The binder, an antibody Fv, covers a stretch of β-strands and neighbouring loops on a DUF5643 domain-containing protein from an unclassified Paraclostridium. This surface mixes exposed hydrophobic side chains with charged ones. Every structure and binding effect described here is computed, and none is measured.

Target sequence: MNGEWVFEFKTDRKDLELDTKSLKLNQSFELGKDETITLKEYRTNALGPNIIYDRNIHNKDLVSYDIKLLGKDNLGNDVEFYLINANENKGKLTLSNLEENLDKNATELKLVPYAAKQPNTSGKMSDDFKKIGDAFTINLNELK

Starting design: VH: EVQLVESGGGLVQPGGSLRLSCAASGFTLRKYIMHWVRQAPGKGLEWVASILPLGGATYYADSVKGRFTISADTSKNTAYLQMNSLRAEDTAVYYCARGTNHHFLTYWGQGTLVTVSS VL: DIQMTQSPSSLSASVGDRVTITCRASQSIYFLLAWYQQKPGKAPKLLIYSAYKLASGVPSRFSGSRSGTDFTLTISSLQPEDFATYYCQQGKSNPLTFGQGTKVEIK

Co-folded model of the target and the binder:
């Protein structure tokens, strides 16, 4: 199966594996009437954080959605996670900034979830992201 | 100050070999995904090879697979492209570039010209 | 493989014009699209990453947008230094692929 590889790279380096930390999440949000997503894990190492969510698909004629989490850390820096991969069961969000990492002194993220439907046809139009839930907090001190 | 400097290009006959170097300064090369991208005269950009950070996996375009090898020497902060069995269609300016984890090519060298001609 | 179809191949424009370049991915790449500017004899330069974010030092007259698999680079008021060739590039999967380029020329 040639030519395809996962965006998130994997490494055999033991020190990166030992440096991996995570915390559990349990926030759920509705994507219209089509799908419920539940954030399950915030995972990070020296290469940056990912947020993994589970999908519960209600509409078998599923429309594709883009997902963003927008907010700030406790130091006032802007933080944005965006969807970069999904299969029928799970999705993955990562930081959208160029350095792909948070401020090393950040201890808390306050984020608001947004989603936008993908258009089915070719055409120029920026999708409007709509708020899909209330602000929630990720306490980075809970990383283990 | 991030800089990438390619070297090792030149004129070579078909079937020959060259090794390109990409000397990095201002950052630790082994911590970043490194890429080689080439541009034939008057043509667009073509990805050639990537090496993931920390001695990770390598990836190659089908057109060079089996002939080219990307590598890195952390002690010299330098990436390499070993090019064997060169063909006329390999004639191009070869750029090295530093990538993000999502392969945005943030810093580019100035390129080194490889000409493969009888 | 993900094909990036860029249009137009070239265009002529005057200083002050609004310029729009489009790029279509053959399958979903989410936000993982970059735009590069290349001037003759020079290396490409990153303009836009993550489909809509400006790289450091890039003037605000450049913007990027996405609608599904269609991506647009807009220059709101073309300047003399913007005459160049522009490339889109997907970062989603191997092989990394570029659009064929759009040459923006002075009219």
């Amino acid at each position: 199966m040639n030519g395809e590889w996962v965006f998130e790279f994997k490494t055999d380096r033991k020190d990166l594996e030992l440096d991996t930390k995570s915390l559990k999440l349990n926030q759920s949000f509705e994507l219209g009437k089509d799908e419920t997503i539940t954030l399950k894990e915030y995972r990070t190492n020296a290469l940056g954080p990912n947020i993994i969510y589970d999908r519960n698909i209600h509409n078998k004629d599923l429309v594709s959605y883009d997902i963003k989490l927008l907010g700030k850390d406790n130091l006032g820096n802007d933080v944005e996670f965006y969807l970069i991969n999904a299969n029928e069961n799970k999705g993955k969000l990562t930081l959208s900034n160029l350095e792909e990492n948070l401020d090393k002194n950040a201890t808390e993220l306050k984020l608001v979830p947004y989603a936008a439907k993908q258009p089915n046809t070719s055409g120029k139009m920026s999708d409007d992201f709509k708020k899909i839930g209330d602000a929630f907090t990720i306490n980075l001190n809970e990383l283990k | 100050e991030v800089q990438l400097v390619e070297s090792g290009g030149g004129l070579v006959q078909p079937g020959g070999s060259l090794r390109l170097s990409c000397a990095a300064s201002g950052f630790t090369l082994r911590k970043y995904i490194m890429h080689w991208v080439r541009q034939a005269p008057g043509k667009g950009l073509e990805w050639v090879a990537s090496i993931l950070p920390l001695g990770g996996a390598t990836y190659y375009a089908d057109s060079v697979k089996g002939r080219f090898t990307i590598s890195a020497d952390t002690s010299k902060n330098t990436a390499y492209l070993q090019m064997n069995s060169l063909r006329a269609e390999d004639t191009a300016v070869y750029y090295c570039a530093r990538g993000t984890n999502h392969h945005f090519l943030t810093y580019w060298g100035q390129g080194t010209l490889v000409t493969v001609s009888s | 493989d993900i094909q990036m179809t860029q249009s137009p191949s070239s265009l002529s424009a005057s200083v002050g014009d609004r310029v729009t370049i489009t790029c279509r991915a053959s399958q979903s790449i989410y936000f993982l699209l970059a735009w590069y500017q290349q001037k003759p004899g020079k290396a490409p330069k990153l303009l836009i990453y993550s489909a809509y974010k400006l790289a450091s030092g890039v003037p605000s007259r450049f913007s990027g947008s996405r609608s599904g698999t269609d991506f647009t680079l807009t220059i709101s008021s073309l300047q003399p230094e913007d005459f160049a060739t522009y490339y889109c590039q997907q970062g989603k999967s191997n092989p990394l692929t570029f659009g064929q380029g759009t040459k923006v020329e002075i009219k």

Numbering runs sequentially along each chain, without an antibody scheme. Binder residues are marked VH or VL, and unmarked residues are the target's. At the start, VL lies over the strands around Tyr82 and Ile84, while CDR-H3 meets the loop carrying Leu98 and Glu100. The starting design is the first incumbent, the best design so far, on which each variant is built.

## Variant 1: CDR-H3, L1 and L3

The binder bearing VH histidine 102 to leucine, VL phenylalanine 31 to tyrosine, VL lysine 92 to phenylalanine and VL asparagine 94 to aspartate is predicted to engage the target far less tightly than the incumbent does.

VH Leu102 keeps the histidine's packing against Ile84 and Thr94 but loses its hydrogen bonds to Glu100. As the pose shifts, VH Thr100 and Asn101 lose bonds to that glutamate too. VL Tyr31 gives up Lys68 and Phe129, while VL Phe92 settles against Trp5 and Val6. The lost polar contacts plausibly matter, though no replacement is isolated.

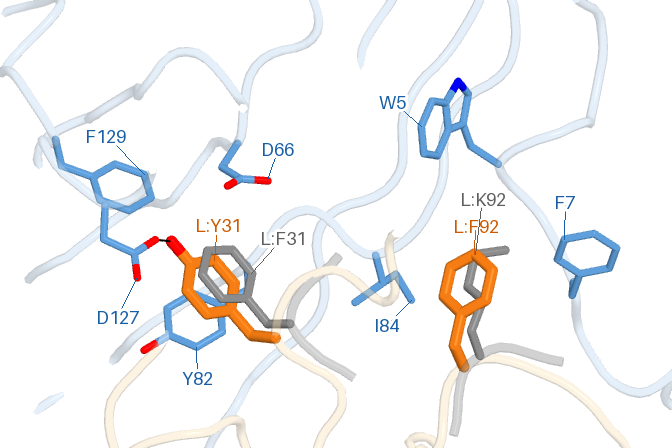
VL phenylalanine 31 to tyrosine and lysine 92 to phenylalanine (old side chains gray, new ones orange) are shown with target Trp5, Asp66 and Tyr82 (blue). These views use one predicted model apiece and draw its polar contacts as dashes; the text counts only contacts that most of the models share.

## Variant 2: VL 31

VL phenylalanine 31 to tryptophan vs. the incumbent: predicted to be far weaker.

The phenylalanine in CDR-L1 rests against Asp66, Lys68, Tyr82 and Phe129. Tryptophan yields no reliable pose, so there are no new contacts to explain why it fares poorly in this background.

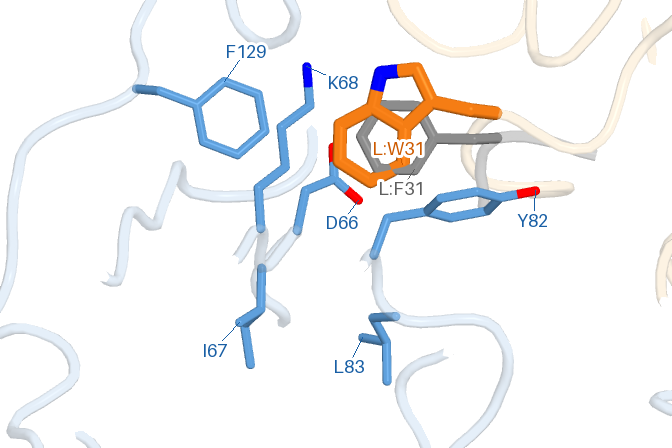
VL phenylalanine 31 to tryptophan is shown with target Asp66, Lys68, Tyr82 and Phe129.

## Variant 3: VH 101

With VH asparagine 101 to valine, the modelled binder appears to bind far less tightly.

The asparagine packs against Phe9 and hydrogen-bonds to Glu100 and the Leu47 backbone. Valine only grazes Phe9 and Leu47, and both its CDR-H3 neighbours lose bonds to Glu100. The amide probably organizes this polar network, which a hydrocarbon side chain cannot do.

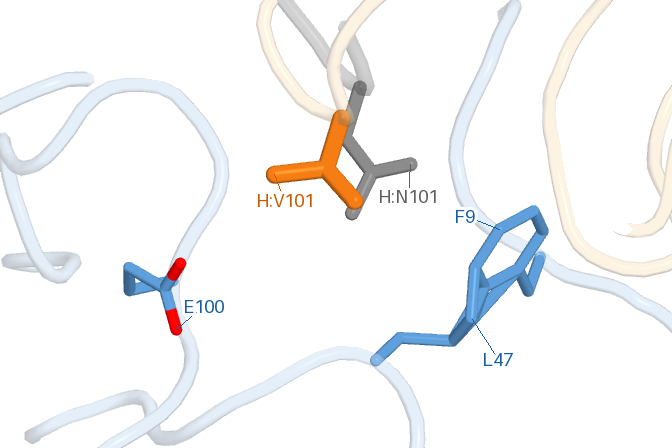
VH asparagine 101 to valine is shown with target Phe9, Leu47 and Glu100.

## Variant 4: CDR-H3, L1 and L3

The binder bearing VH asparagine 101 to valine, VL phenylalanine 31 to tryptophan, VL lysine 92 to phenylalanine and VL asparagine 94 to aspartate is expected to engage the target far less tightly than the incumbent does.

Its placement is uncertain. The first two replacements each fare badly alone, and the CDR-L3 pair does not rescue them.

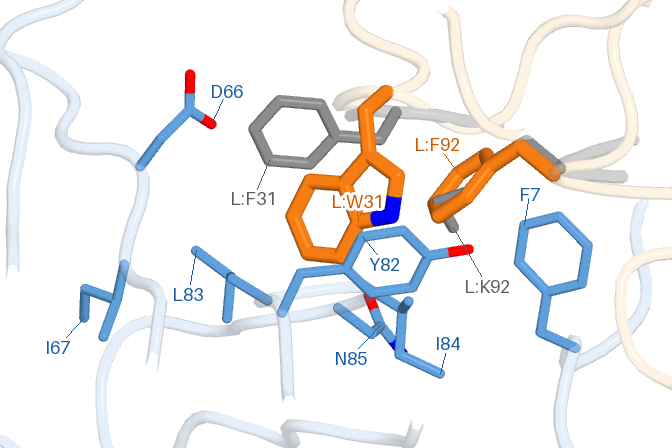
VL phenylalanine 31 to tryptophan and lysine 92 to phenylalanine, laid onto the earlier pose, are shown with target Phe7, Asp66 and Tyr82.

## Variant 5: CDR-H2, H3, L1 and L3

VH leucine 54 to lysine, VH asparagine 101 to glycine, VL tyrosine 30 to glycine and VL lysine 92 to arginine vs. the incumbent: computed to be far weaker.

No dependable complex emerges. The glycines remove the VH Asn101 amide and the VL Tyr30 ring, while VH Lys54 puts a positive charge where leucine touched Arg13. Any of these could hurt.

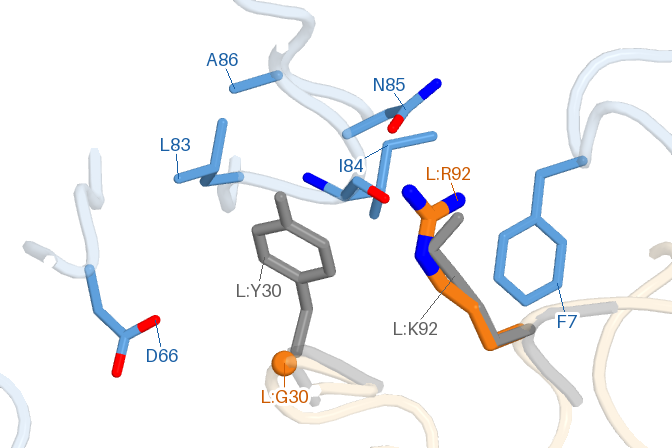
VL lysine 92 to arginine and tyrosine 30 to glycine, laid onto the earlier pose, are shown with target Phe7, Ile84 and Asn85.

## Variant 6: CDR-H3, L1 and L2

With VH phenylalanine 104 to tyrosine, VL tyrosine 30 to lysine, VL phenylalanine 31 to methionine and VL tyrosine 52 to phenylalanine, the binder appears in the prediction to bind far less tightly.

The pose is unresolved. Two rings leave the strand surface, and VL 52 loses the hydroxyl suited to its hydrogen bonds with Lys68 and Glu80. Their separate costs are unknown.

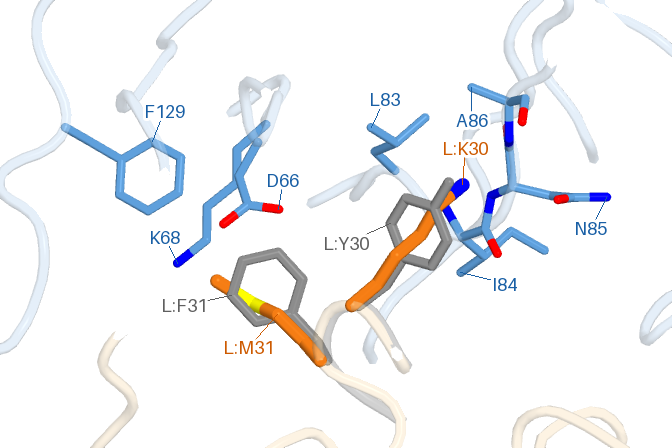
VL tyrosine 30 to lysine and phenylalanine 31 to methionine, laid onto the earlier pose, are shown with target Lys68, Ile84 and Phe129.

## Variant 7: VL 30

The binder bearing VL tyrosine 30 to leucine is predicted to engage the target far less tightly than the incumbent does.

Tyrosine lies along Leu83, Ile84 and Asn85 and hydrogen-bonds to the Ala86 backbone. Leucine gives no trustworthy pose, suggesting that this strand needs the flat ring, the hydroxyl or both.

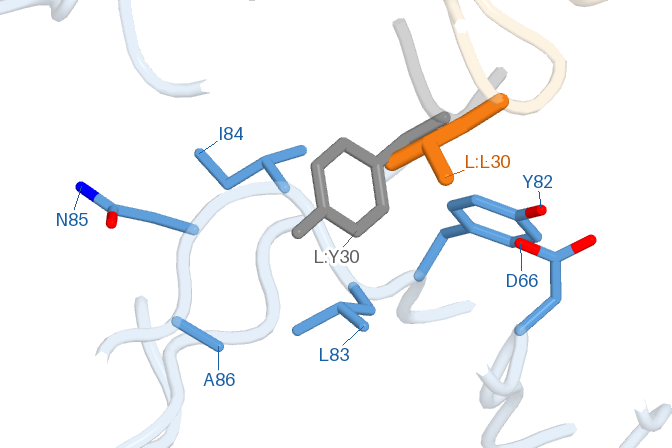
VL tyrosine 30 to leucine is shown with target Leu83, Ile84, Asn85 and Ala86.

## Variant 8: CDR-H2 and L3

VH leucine 52 to isoleucine, VL glycine 91 to threonine, VL lysine 92 to proline and VL asparagine 94 to glutamine vs. the incumbent: predicted to be far weaker.

In a shifted pose, VH 52 leaves Phe9, VL Gln94 picks it up, and VL Tyr52 stops packing against Lys68. These modest changes do not explain so large a drop.

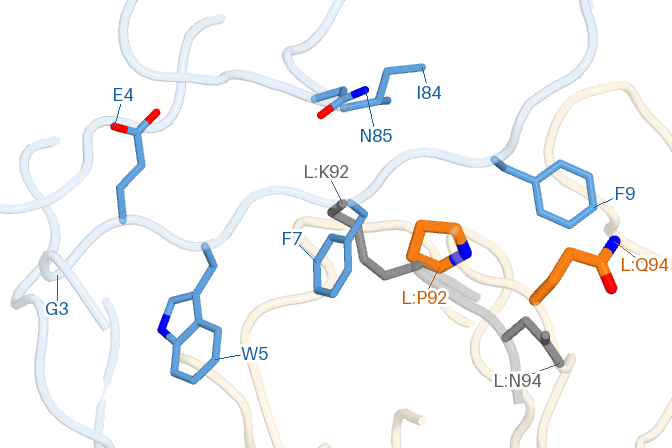
VL lysine 92 to proline and asparagine 94 to glutamine are shown with target Trp5, Phe7 and Phe9.

## Variant 9: CDR-H1, H2, L1 and L3

With VH isoleucine 33 to valine, VH leucine 52 to isoleucine, VL tyrosine 30 to glutamine and VL glycine 91 to glutamine, the modelled binder appears to bind far less tightly.

It cannot be placed with confidence. Losing VL Tyr30 is a likely contributor, given variant 7.

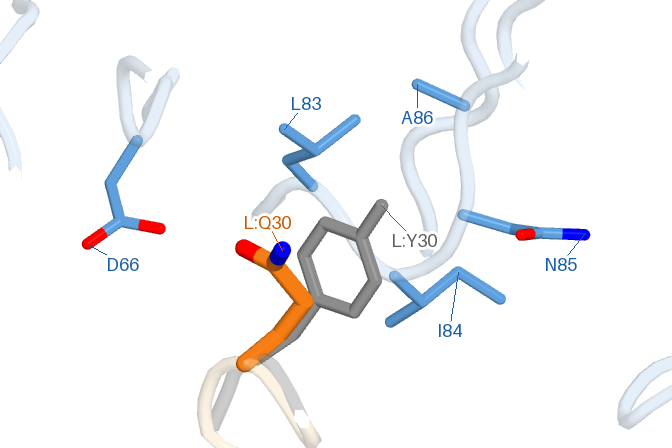
VL tyrosine 30 to glutamine, laid onto the earlier pose, is shown with target Ile84, Asn85 and Ala86.

## Variant 10: VH 100

The binder bearing VH threonine 100 to isoleucine is computed to engage the target far less tightly than the incumbent does.

Threonine touches Leu98 and hydrogen-bonds to Glu100. Isoleucine packs more widely, against Leu98, Glu99 and Glu100, but has no hydroxyl. The pose moves, and VH Asn101 loses its bonds to Leu47 and Glu100. Extra packing seems a poor trade for that network.

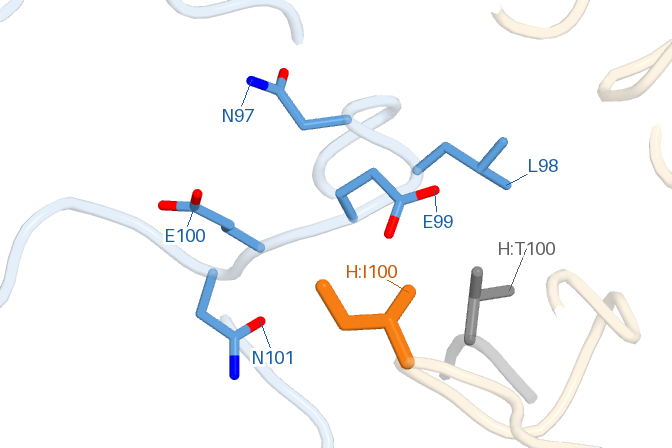
VH threonine 100 to isoleucine, with the old binder laid onto the new pose, is shown with target Leu98, Glu99 and Glu100.

## Variant 11: VH 100

VH threonine 100 to aspartate vs. the incumbent: expected to be far weaker.

No credible pose results. Aspartate is polar, but it cannot donate a hydrogen bond as threonine does and probably repels Glu100.

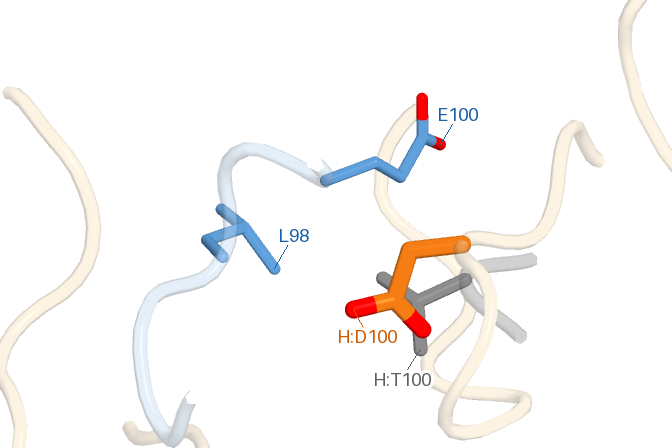
VH threonine 100 to aspartate is shown with target Leu98 and Glu100.

## Variant 12: CDR-H1, L1 and L3

With VH arginine 30 to tyrosine, VL leucine 32 to phenylalanine, VL proline 95 to serine and VL leucine 96 to aspartate, the binder appears in the model to bind far less tightly.

The docking is uncertain. Of the original residues, only VL Leu32 steadily touches the target, at Tyr82 and Ile84. Phenylalanine may crowd that spot, or the CDR-L3 replacements may distort their loop.

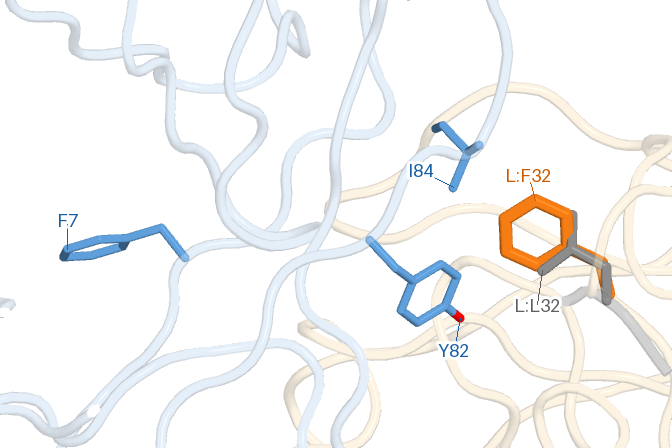
VL leucine 32 to phenylalanine is shown with target Phe7, Tyr82 and Ile84.

## Variant 13: CDR-H3 and L3

The binder bearing VH asparagine 101 to aspartate, VL glycine 91 to methionine, VL lysine 92 to arginine and VL asparagine 94 to tyrosine is predicted to engage the target far less tightly than the incumbent does.

There is no reliable complex to inspect. Aspartate swaps a hydrogen-bond donor for a negative charge beside Glu100, a plausible liability, though the bulkier CDR-L3 may also contribute.

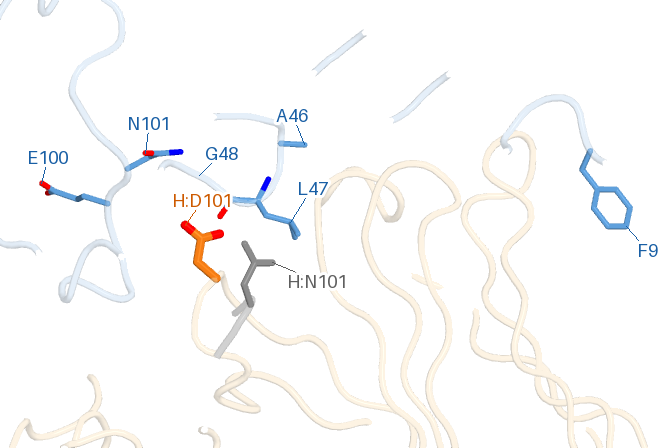
VH asparagine 101 to aspartate is shown with target Phe9, Leu47 and Glu100.

## Variant 14: CDR-H3, L1 and L3

VH threonine 106 to proline, VL isoleucine 29 to valine, VL phenylalanine 31 to tryptophan and VL asparagine 94 to aspartate vs. the incumbent: predicted to be stronger. All four carry forward.

In a shifted pose, VL Trp31 packs against Asp66, Tyr82 and Phe129 and adds a hydrogen bond to Asp66, which phenylalanine cannot offer. VH His103 gains Phe9, although VH Asn101 loses a bond to Glu100. VH Pro106 only brushes Leu98, VL Asp94 grazes Phe7, and VL Val29 makes no steady contact. Since tryptophan alone fares badly, its companions may help accommodate it, but the credit belongs to the set.

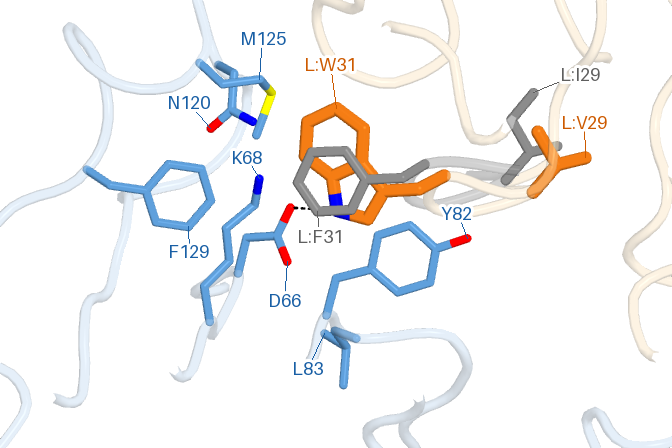
VL phenylalanine 31 to tryptophan and isoleucine 29 to valine are shown with target Asp66, Tyr82 and Phe129.

## Variant 15: VH 33

With VH isoleucine 33 to tyrosine, the modelled binder appears to bind more tightly, and it becomes the incumbent.

The isoleucine in CDR-H1 has no steady contact, and tyrosine itself only skims Arg13. The pose shifts, however: VH Ser50 hydrogen-bonds to Arg13, VH Tyr59 packs against it, and VH Leu54 reaches Leu18, while VH His103 leaves Phe9. The benefit therefore seems indirect.

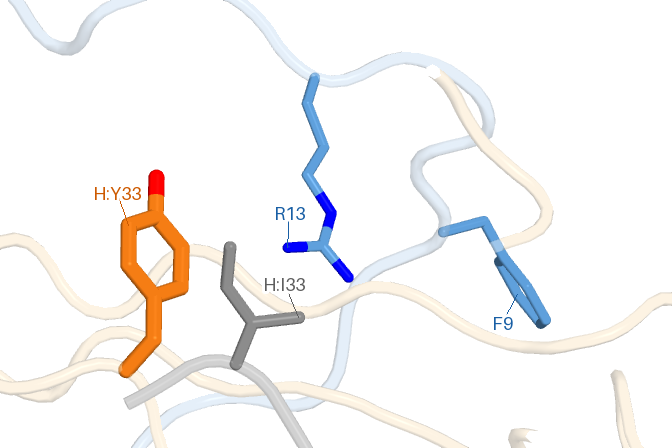
VH isoleucine 33 to tyrosine is shown with target Phe9 and Arg13.

## Variant 16: VL 31

The binder bearing VL tryptophan 31 to isoleucine is predicted to engage the target far less tightly than the incumbent does.

Tryptophan here spans Asp66, Lys68, Tyr82 and Phe129 and hydrogen-bonds to Asp66. Isoleucine retains only Tyr82. As the binder moves, VL Leu32 leaves Tyr82, VL Tyr52 loses its bond to Lys68, and VH Ser50 releases Arg13. A compact branched side chain seems unable to cover this broad patch.

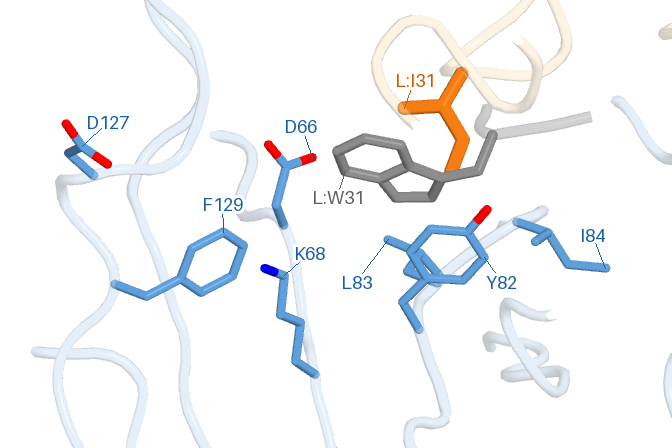
VL tryptophan 31 to isoleucine is shown with target Asp66, Lys68, Tyr82 and Phe129.

## What the predictions favor

Variant 15 is the best overall, with a confidently modelled interface and far stronger predicted binding than the start. It carries VH Tyr33 and Pro106 with VL Val29, Trp31 and Asp94.

Final design: VH: EVQLVESGGGLVQPGGSLRLSCAASGFTLRKYYMHWVRQAPGKGLEWVASILPLGGATYYADSVKGRFTISADTSKNTAYLQMNSLRAEDTAVYYCARGTNHHFLPYWGQGTLVTVSS VL: DIQMTQSPSSLSASVGDRVTITCRASQSVYWLLAWYQQKPGKAPKLLIYSAYKLASGVPSRFSGSRSGTDFTLTISSLQPEDFATYYCQQGKSDPLTFGQGTKVEIK

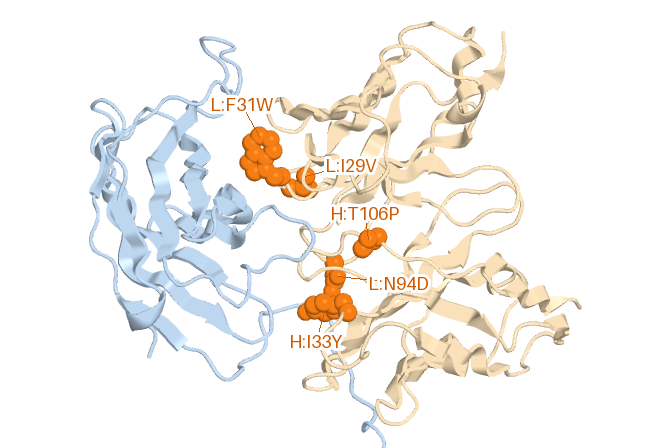
The whole final complex shows the target in pale blue, the binder in pale orange and side chains differing from the start as orange spheres.

Around Glu100, the predictions favor uncharged hydrogen-bond donors: VH Thr100, Asn101 and His102. Across the strands they favor aromatics, with VL Tyr30 along Leu83 to Ala86 and, in the final background, VL Trp31 between Asp66 and Phe129. VL Leu32 covers Tyr82 and Ile84, VL Tyr52 bonds to Lys68 and Glu80, and VL Lys53 and Arg66 form salt bridges with Glu80 and Asp66, respectively. With tyrosine at VH 33, Arg13 is held by VH Ser50, Tyr59 and His103 and by a salt bridge from VL Asp94.

The predictions argue against hydrophobic or acidic replacements facing Glu100, against aliphatic side chains at VL 30 and 31, and against judging VL Trp31 apart from the replacements that accompany it.